An aspartate on a short loop, flanked by two phenylalanines, was the landmark of this site on the target, a SnoaL-like domain-containing protein from Actinoplanes. Nearby lay a helical stretch bearing two glutamates, and several strands that mixed charged and hydrophobic side chains. The binder was a nanobody. Every structure and binding outcome here was a computed prediction, not a measurement.

Target sequence: MPQIPTVENDKETAMATTTIANDFLDTQVRLLQAGDTSALAERYAEDAVFIRFDFEARGRAEIKKMFDGYLTENPEVGDLAGVKITEDLILYQAPERLNGKQYWAVGTLYFENGLVKRQTATFVERS

Starting nanobody: QVQLVESGGGLVQPGGSLRLSCAASGSDISDYAHGWYRQAPGKQRELVAHITSKGFDLYADSVKGRFTISRDNAKNTVYLQMNSLKPEDTAVYYCNESPPFGVISRETLRRGFYSWGQGTQVTVSS

Co-folded model of the target and the binder:
């Protein structure tokens, strides 16, 4: 008798993809909380580019300094509110507090050879 | 609206020094990030130096060790100290102001993210 495909196969694949994105982003948060900006920078390609509307960092040394500055805002990153992943992209949205003010942190990460090659990030006021 | 006015440009010999000023009005510079950019004729505008609202500074590789960005909050003015100037430093220098971390808010949507000065010419003659 033919087997009927189950929705569980599609759900398990979607959960596995979401779990991979969550694991990557959870590690970013853990390293930020530890203040280990050197370990954060090592997750980026040597020629990585990280942009915000007020700042652009090129290469690991500049990216480390960008994270050092970010830590002075006492970031508190909440649970993911949204995530979309392809084989080499993560789009994320999470609530975040910076010095007690609430924002949506929204960004993308593009990967090459297991490292972040390009990243965009922005913070949007929460009403 | 924020206004930024650059000054301090001029003609200088190689190895010389200049200090650029960017006087701000309509904002408190201690609440914002600032950058110095330059554009030589026929070239794209490029970042030279950046300072965050908390005072963290960053430099393009081509100027690292020679240029220093700083602020005087009492004068509401951002500076670029340029030492050991080279002919390739010849350009129009612009300052800008942006929200900390590029935060999107109702204010930034109404007024724009960036405020730019008019530029000041720096010429390093060989």
């Amino acid at each position: 008798m033919p087997q009927i495909p189950t929705v569980e196969n599609d759900k398990e694949t979607a959960m596995a993809t979401t779990t991979i994105a969550n694991d990557f982003l959870d590690t970013q948060v853990r390293l930020l909380q530890a203040g280990d900006t050197s370990a954060l920078a090592e997750r980026y390609a040597e020629d990585a580019v990280f942009i915000r509307f007020d700042f652009e960092a090129r290469g690991r040394a500049e990216i480390k300094k960008m994270f050092d500055g970010y830590l002075t805002e006492n970031p508190e990153v909440g649970d993911l509110a949204g995530v979309k992943i392809t084989e080499d992209l993560i789009l994320y949205q999470a609530p975040e507090r910076l010095n007690g003010k609430q924002y949506w942190a929204v960004g993308t990460l593009y990967f090459e050879n297991g490292l972040v090659k390009r990243q965009t990030a922005t913070f949007v006021e929460r009403s | 609206q924020v206004q930024l006015v650059e000054s301090g440009g001029g003609l200088v010999q190689p190895g010389g020094s200049l200090r650029l000023s960017c006087a701000a009005s309509g904002s408190d510079i201690s609440d914002y990030a600032h950058g110095w950019y330059r554009q030589a004729p026929g070239k794209q505008r490029e970042l030279v130096a950046h300072i965050t609202s908390k005072g963290f500074d960053l430099y393009a590789d081509s100027v690292k060790g020679r240029f220093t960005i700083s602020r005087d909050n009492a004068k509401n003015t951002v500076y670029l100290q340029m030492n050991s100037l080279k002919p390739e430093d010849t350009a129009v220098y612009y300052c800008n102001e942006s929200p900390p971390f590029g935060v999107i808010s109702r204010e930034t949507l109404r007024r724009g993210f960036y405020s730019w000065g008019q530029g000041t010419q720096v010429t390093v003659s060989s």

Numbering is sequential along each chain and follows no antibody scheme. In the starting model, the binder's CDR3 covered target Phe53 and Asp54 and ran alongside the strand from Phe123 to Glu125, while CDR2 lay against target Phe55 and the helical stretch. Each variant was made from the best design so far, called the parent.

## Framework position 59

Changing binder tyrosine 59 to phenylalanine was classed as neutral for predicted affinity. This residue, where CDR2 runs into the framework, only grazed target Glu62, with or without its hydroxyl. Binder Lys64 gained a salt bridge to that glutamate, but no overall advantage followed, and the starting design remained the parent.

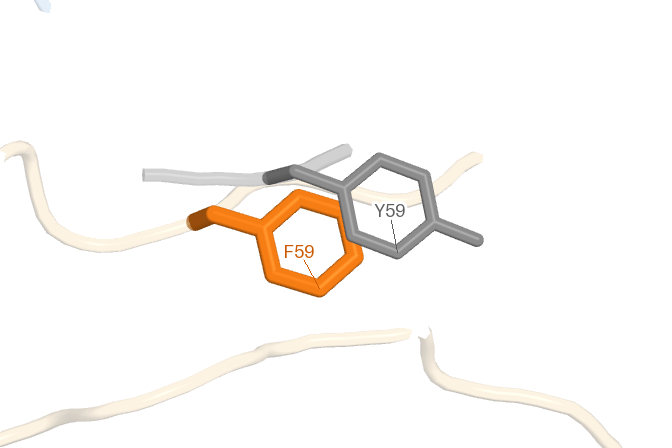
Tyrosine 59 to phenylalanine is shown with the old side chain gray and the new one orange; target residues, blue in close-ups, were too distant to draw here. Each close-up shows one of several predicted models, with close polar atoms joined by dashes; the text goes by what most predictions agree on, which may be fewer bonds.

## Positions 99 and 104

For the variant with proline 99 to histidine and isoleucine 104 to phenylalanine, binding was expected to be weaker than the parent's. In CDR3, Pro99 had only brushed target Asp54, whereas Ile104 had rested on target Phe53 and Val124 and made main-chain hydrogen bonds with Phe123 and Glu125. The variant gave no reliable model of the complex. A bulkier ring may have disturbed that backbone pairing, or losing proline may have loosened the loop.

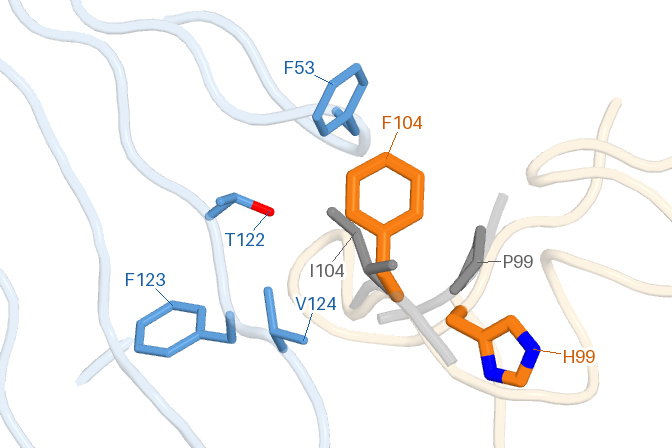
Proline 99 to histidine and isoleucine 104 to phenylalanine are shown with target Phe53, Thr122, Phe123 and Val124.

## Positions 101 and 103

With phenylalanine 101 to aspartate and valine 103 to threonine, recognition of the target was predicted to deteriorate. The ring of CDR3 Phe101 had sat among target Arg52, Tyr70, Glu73 and Phe123, while binder Val103 had leaned on target Tyr103 and Glu125. No trustworthy pose emerged. Both edits made hydrophobic contact residues polar, and the aspartate would probably have brought negative charge close to target Glu73 and Asp54.

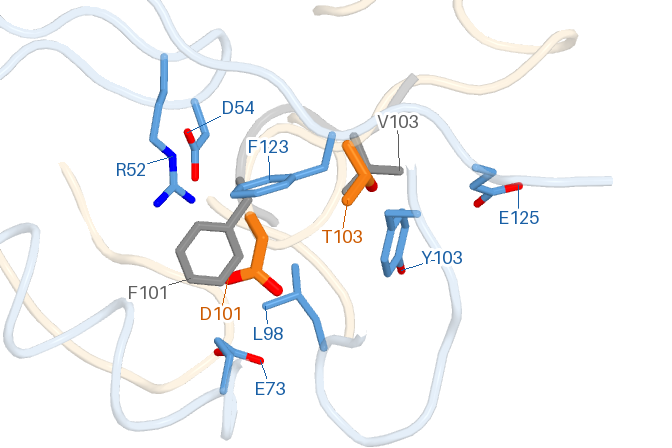
Phenylalanine 101 to aspartate and valine 103 to threonine appear with target residues including Asp54, Glu73, Tyr103 and Glu125.

## Positions 101 and 114

Phenylalanine 101 to glycine, together with tyrosine 114 to lysine, was flagged for a large loss of predicted affinity. CDR3 Tyr114 had lain against target Phe53 and hydrogen-bonded to its backbone. The variant thus removed aromatic rings from two separate patches of the interface. That plausibly explained why it could not be placed with confidence, although the cost of each edit could not be separated.

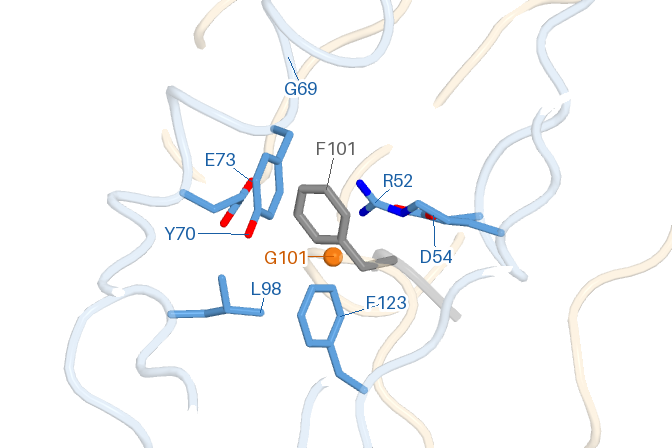
Phenylalanine 101 to glycine is shown among target residues including Arg52, Tyr70, Glu73 and Phe123.

## Positions 101 and 111

Carrying phenylalanine 101 to glycine and arginine 111 to serine, the binder was impaired in modelled binding relative to the parent. Its pose was uncertain. CDR3 Arg111 had made no consistent target contact, so the missing ring was the likelier cause, though an effect on loop shape remained possible. The drop was smaller than when the same glycine accompanied Lys114, suggesting that Tyr114 mattered more than Arg111.

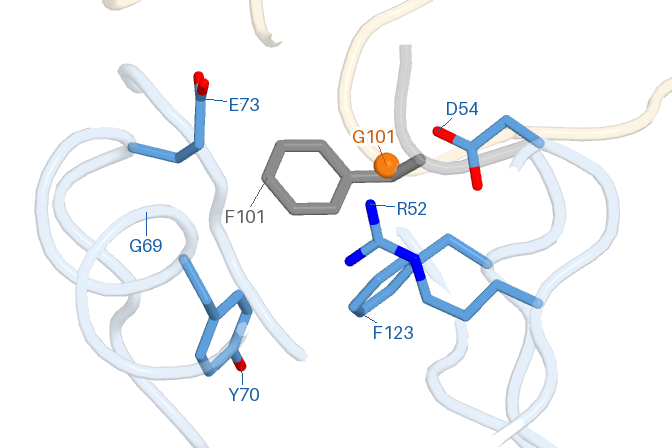
Phenylalanine 101 to glycine appears with target Arg52, Asp54, Gly69, Tyr70, Glu73 and Phe123.

## Positions 113 and 114

Phenylalanine 113 to tyrosine with tyrosine 114 to tryptophan weakened computed affinity for the target. Both original CDR3 rings had pressed against target Phe53, and the variant found no dependable pose. Staying aromatic was evidently not enough. The larger side chains may have crowded this patch, or the tryptophan may have given up the hydrogen bond to the target backbone.

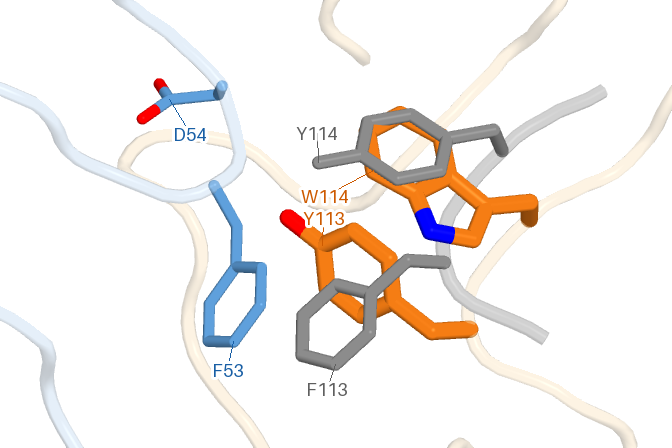
Phenylalanine 113 to tyrosine and tyrosine 114 to tryptophan are drawn beside target Phe53 and Asp54.

## Positions 101 and 104

Phenylalanine 101 to threonine with isoleucine 104 to phenylalanine was classed as sharply reducing predicted affinity. No convincing complex was obtained. Threonine was probably too short and polar to replace the ring against target Tyr70 and Phe123, while Phe104 may again have sat awkwardly against target Phe53 and Val124. Either edit, or both, could have been responsible.

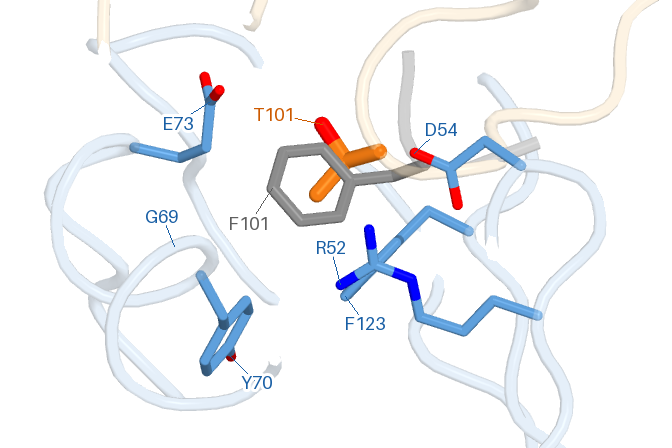
Phenylalanine 101 to threonine is shown with target residues including Arg52, Tyr70, Glu73 and Phe123.

## Positions 101 and 102

For phenylalanine 101 to arginine with glycine 102 to lysine, binding was expected to be far weaker than the parent's. Both original residues had hydrogen-bonded through their backbones to target Asp54. Positive charges might seem suited to that acidic neighbourhood, but the model could not settle on a pose. Two long, charged side chains probably sacrificed hydrophobic packing and distorted the turn around the aspartate.

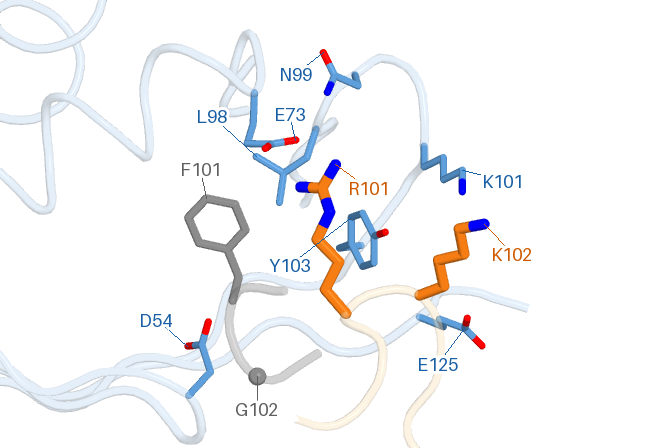
Phenylalanine 101 to arginine and glycine 102 to lysine are laid onto the parent's pose, with target residues including Asp54, Glu73, Tyr103 and Glu125.

## Leucine at 105

On changing serine 105 to leucine, recognition was predicted to worsen. This CDR3 serine had rested against target Glu125, just beyond the backbone pairing made by binder Ile104. The variant's placement was unreliable, but a branched hydrocarbon would plausibly have been a poor neighbour for the carboxylate.

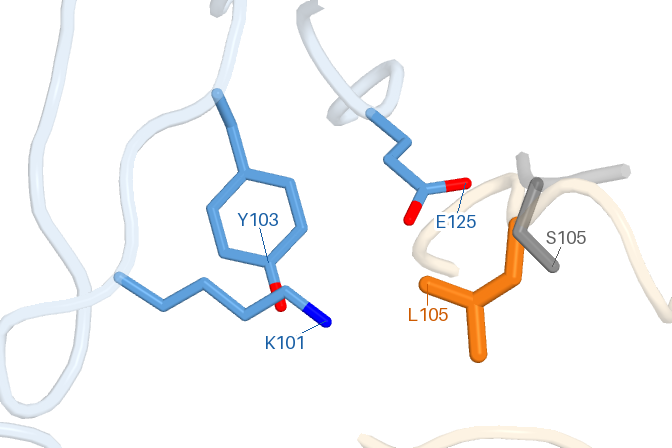
Serine 105 to leucine appears with target Lys101, Tyr103 and Glu125.

## Glutamine at 105

Serine 105 to glutamine was flagged for a loss of predicted affinity. Again no firm pose showed what became of the contact with target Glu125. Because polar glutamine suffered as leucine had, side-chain size looked a better explanation than hydrophobicity alone.

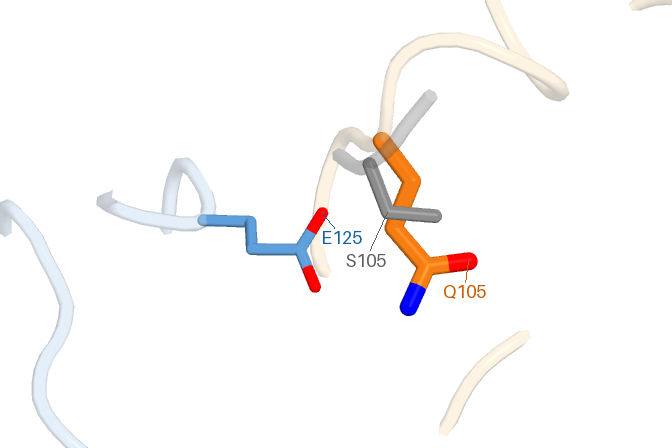
Serine 105 to glutamine is drawn beside target Glu125.

## Aspartate at 105

Carrying serine 105 to aspartate, the binder was essentially unchanged in modelled binding. Aspartate kept the contact with target Glu125, despite bringing like charges together. The three substitutions suggested that a short, polar side chain suited this position and that charge was secondary. The edit was not kept.

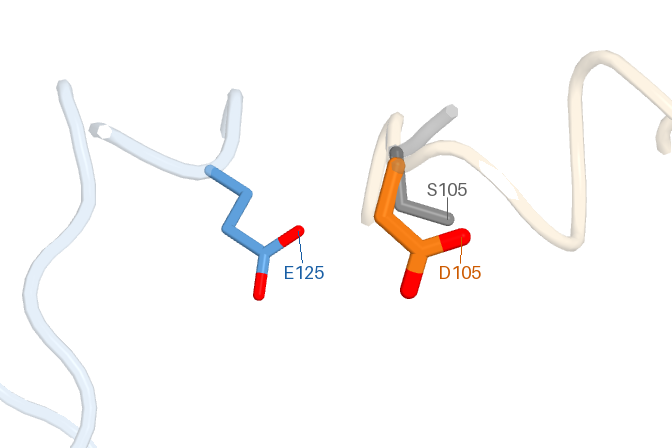
Serine 105 to aspartate is shown with target Glu125.

## Asparagine at 102

Glycine 102 to asparagine weakened computed affinity. The glycine's backbone had hydrogen-bonded to target Asp54, and the variant could not be positioned reliably. There was probably little room for a side chain here, or the turn needed glycine's conformational freedom. The parent was still the starting design.

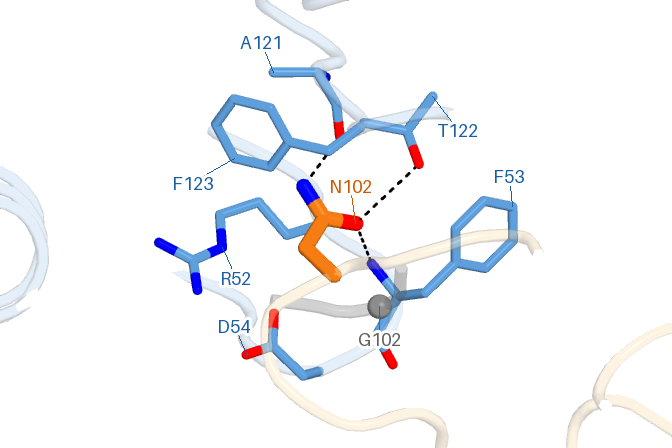
Glycine 102 to asparagine appears with target residues including Arg52, Phe53, Asp54 and Phe123.

## Leucine at 101

Phenylalanine 101 to leucine was classed as enhancing predicted affinity. Leucine retained the backbone hydrogen bond to target Asp54 and the packing against Glu73 and Phe123, while exchanging contacts with target Arg52 and Tyr70 for one with Leu98. Unlike aspartate, glycine, threonine and arginine, it preserved uncharged, hydrophobic bulk, which seemed to matter more than aromaticity. This variant became the parent.

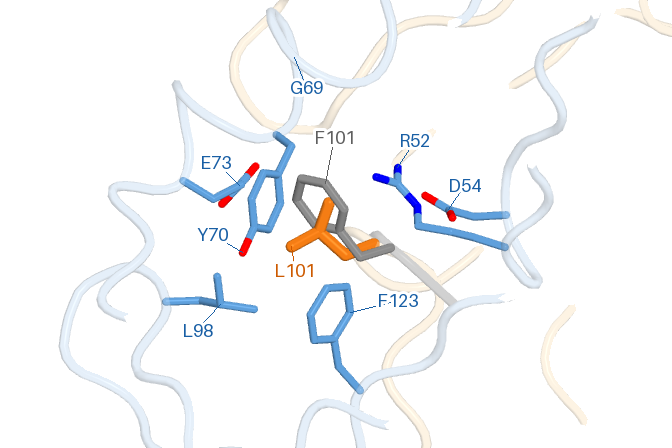
Phenylalanine 101 to leucine is shown with target residues including Asp54, Glu73, Leu98 and Phe123.

## Positions 52 and 58

For threonine 52 to tryptophan with leucine 58 to arginine, binding was expected to be stronger than the parent's. In CDR2, Thr52 had made no lasting contact, whereas tryptophan hydrogen-bonded to target Asp54 and packed against it, Phe55, Met66 and Gly69, spanning loop and helix. Binder Leu58 had touched target Phe55 and Lys65. The arginine instead formed a salt bridge with target Glu62 and lay against target Glu56 and Arg58, despite the latter's like charge.

Other contacts shifted too. Binder Lys54 gained a salt bridge to target Glu73, binder Phe56 moved from target Asp68 and Gly69 to Ala57, and binder Leu101 traded target Phe123 for Tyr103. Added burial and charge pairing probably both helped, but neither edit was tested alone. Both were carried forward.

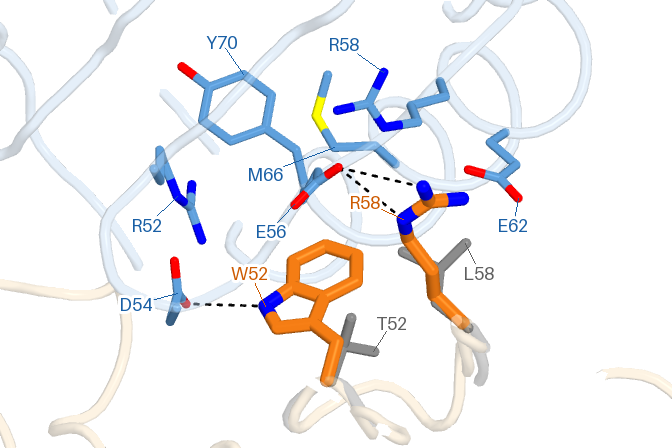
Threonine 52 to tryptophan and leucine 58 to arginine are shown with the old binder laid onto the new pose, near target Asp54, Glu56, Arg58, Glu62 and Met66.

## Positions 101 and 113

With leucine 101 to phenylalanine and phenylalanine 113 to proline, recognition was predicted to improve. The restored ring kept leucine's contacts with target Glu73, Leu98 and Tyr103, and the residue recovered both the Phe123 contact and the backbone hydrogen bond to Asp54. Pro113 still rested on target Phe53, where binder Tyr114 regained its packing.

Phenylalanine may have suited the remodelled interface better than the original one, or proline may have stiffened CDR3 usefully. The paired edits could not distinguish these explanations. This variant became the parent.

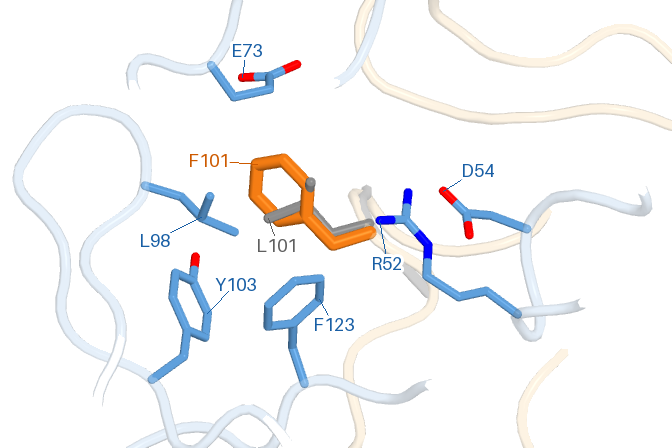
Leucine 101 to phenylalanine appears with target Arg52, Asp54, Glu73, Leu98, Tyr103 and Phe123.

## Positions 50 and 58

Histidine 50 to isoleucine with arginine 58 to glutamate was flagged for a large loss of predicted affinity. In the parent's CDR2, His50 had only skimmed target Asp54 and Phe55, but binder Arg58 had formed the salt bridge with target Glu62 and a hydrogen bond to the backbone of target Glu56. No credible pose remained. Reversing the charge beside two glutamates was the likelier cause, though the isoleucine could have contributed. The parent was retained.

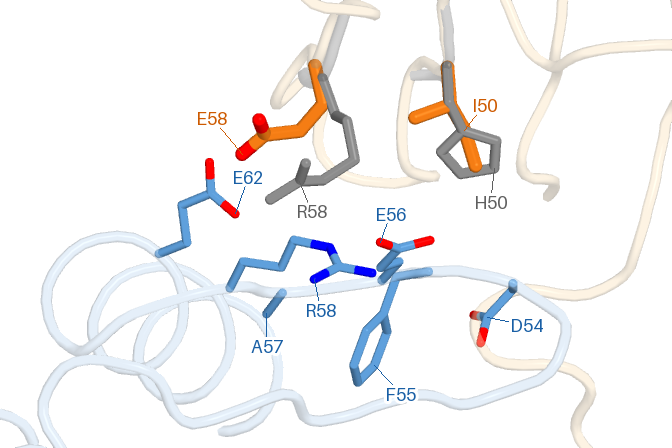
Histidine 50 to isoleucine and arginine 58 to glutamate are laid onto the parent's pose, with target residues including Asp54, Phe55, Glu56, Arg58 and Glu62.

## The design and its site

The best design carried threonine 52 to tryptophan, leucine 58 to arginine and phenylalanine 113 to proline, with position 101 back at phenylalanine. Its predicted binding was far better than the starting design's, and its interface was modelled with confidence.

Final nanobody: QVQLVESGGGLVQPGGSLRLSCAASGSDISDYAHGWYRQAPGKQRELVAHIWSKGFDRYADSVKGRFTISRDNAKNTVYLQMNSLKPEDTAVYYCNESPPFGVISRETLRRGPYSWGQGTQVTVSS

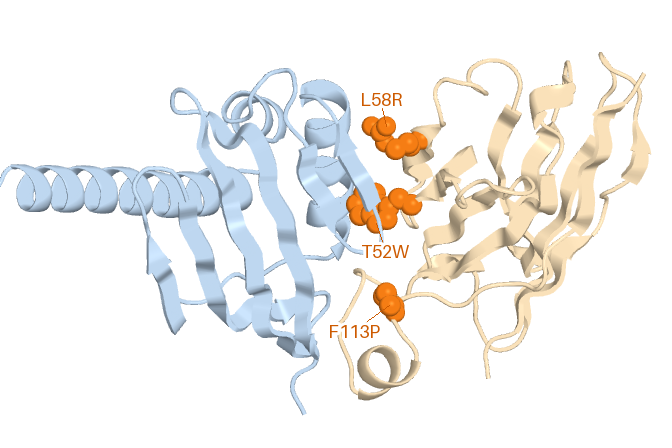
The final complex is shown with the target pale blue, the binder pale orange and the side chains that differ from the start as orange spheres.

The predictions favored a binder that surrounded target Phe53 and Asp54 while holding the neighbouring strand and helix. In CDR3, that meant a substantial hydrophobic residue at 101, either phenylalanine or leucine, and glycine at 102. Val103 and Ile104 lay along the target strand, followed by a short polar residue at 105. Against target Phe53, the favored pair was Pro113 and Tyr114. In CDR2, the models favored a large aromatic hydrogen-bond donor at 52 together with arginine at 58, leaving binder Arg58 and Lys54 paired with target Glu62 and Glu73.

They disfavored replacing Gly102 and putting longer side chains at 105. On the less direct evidence of paired edits, they also argued against small or charged residues at 101, a ring at 104, replacing Tyr114, and negative charge at 58.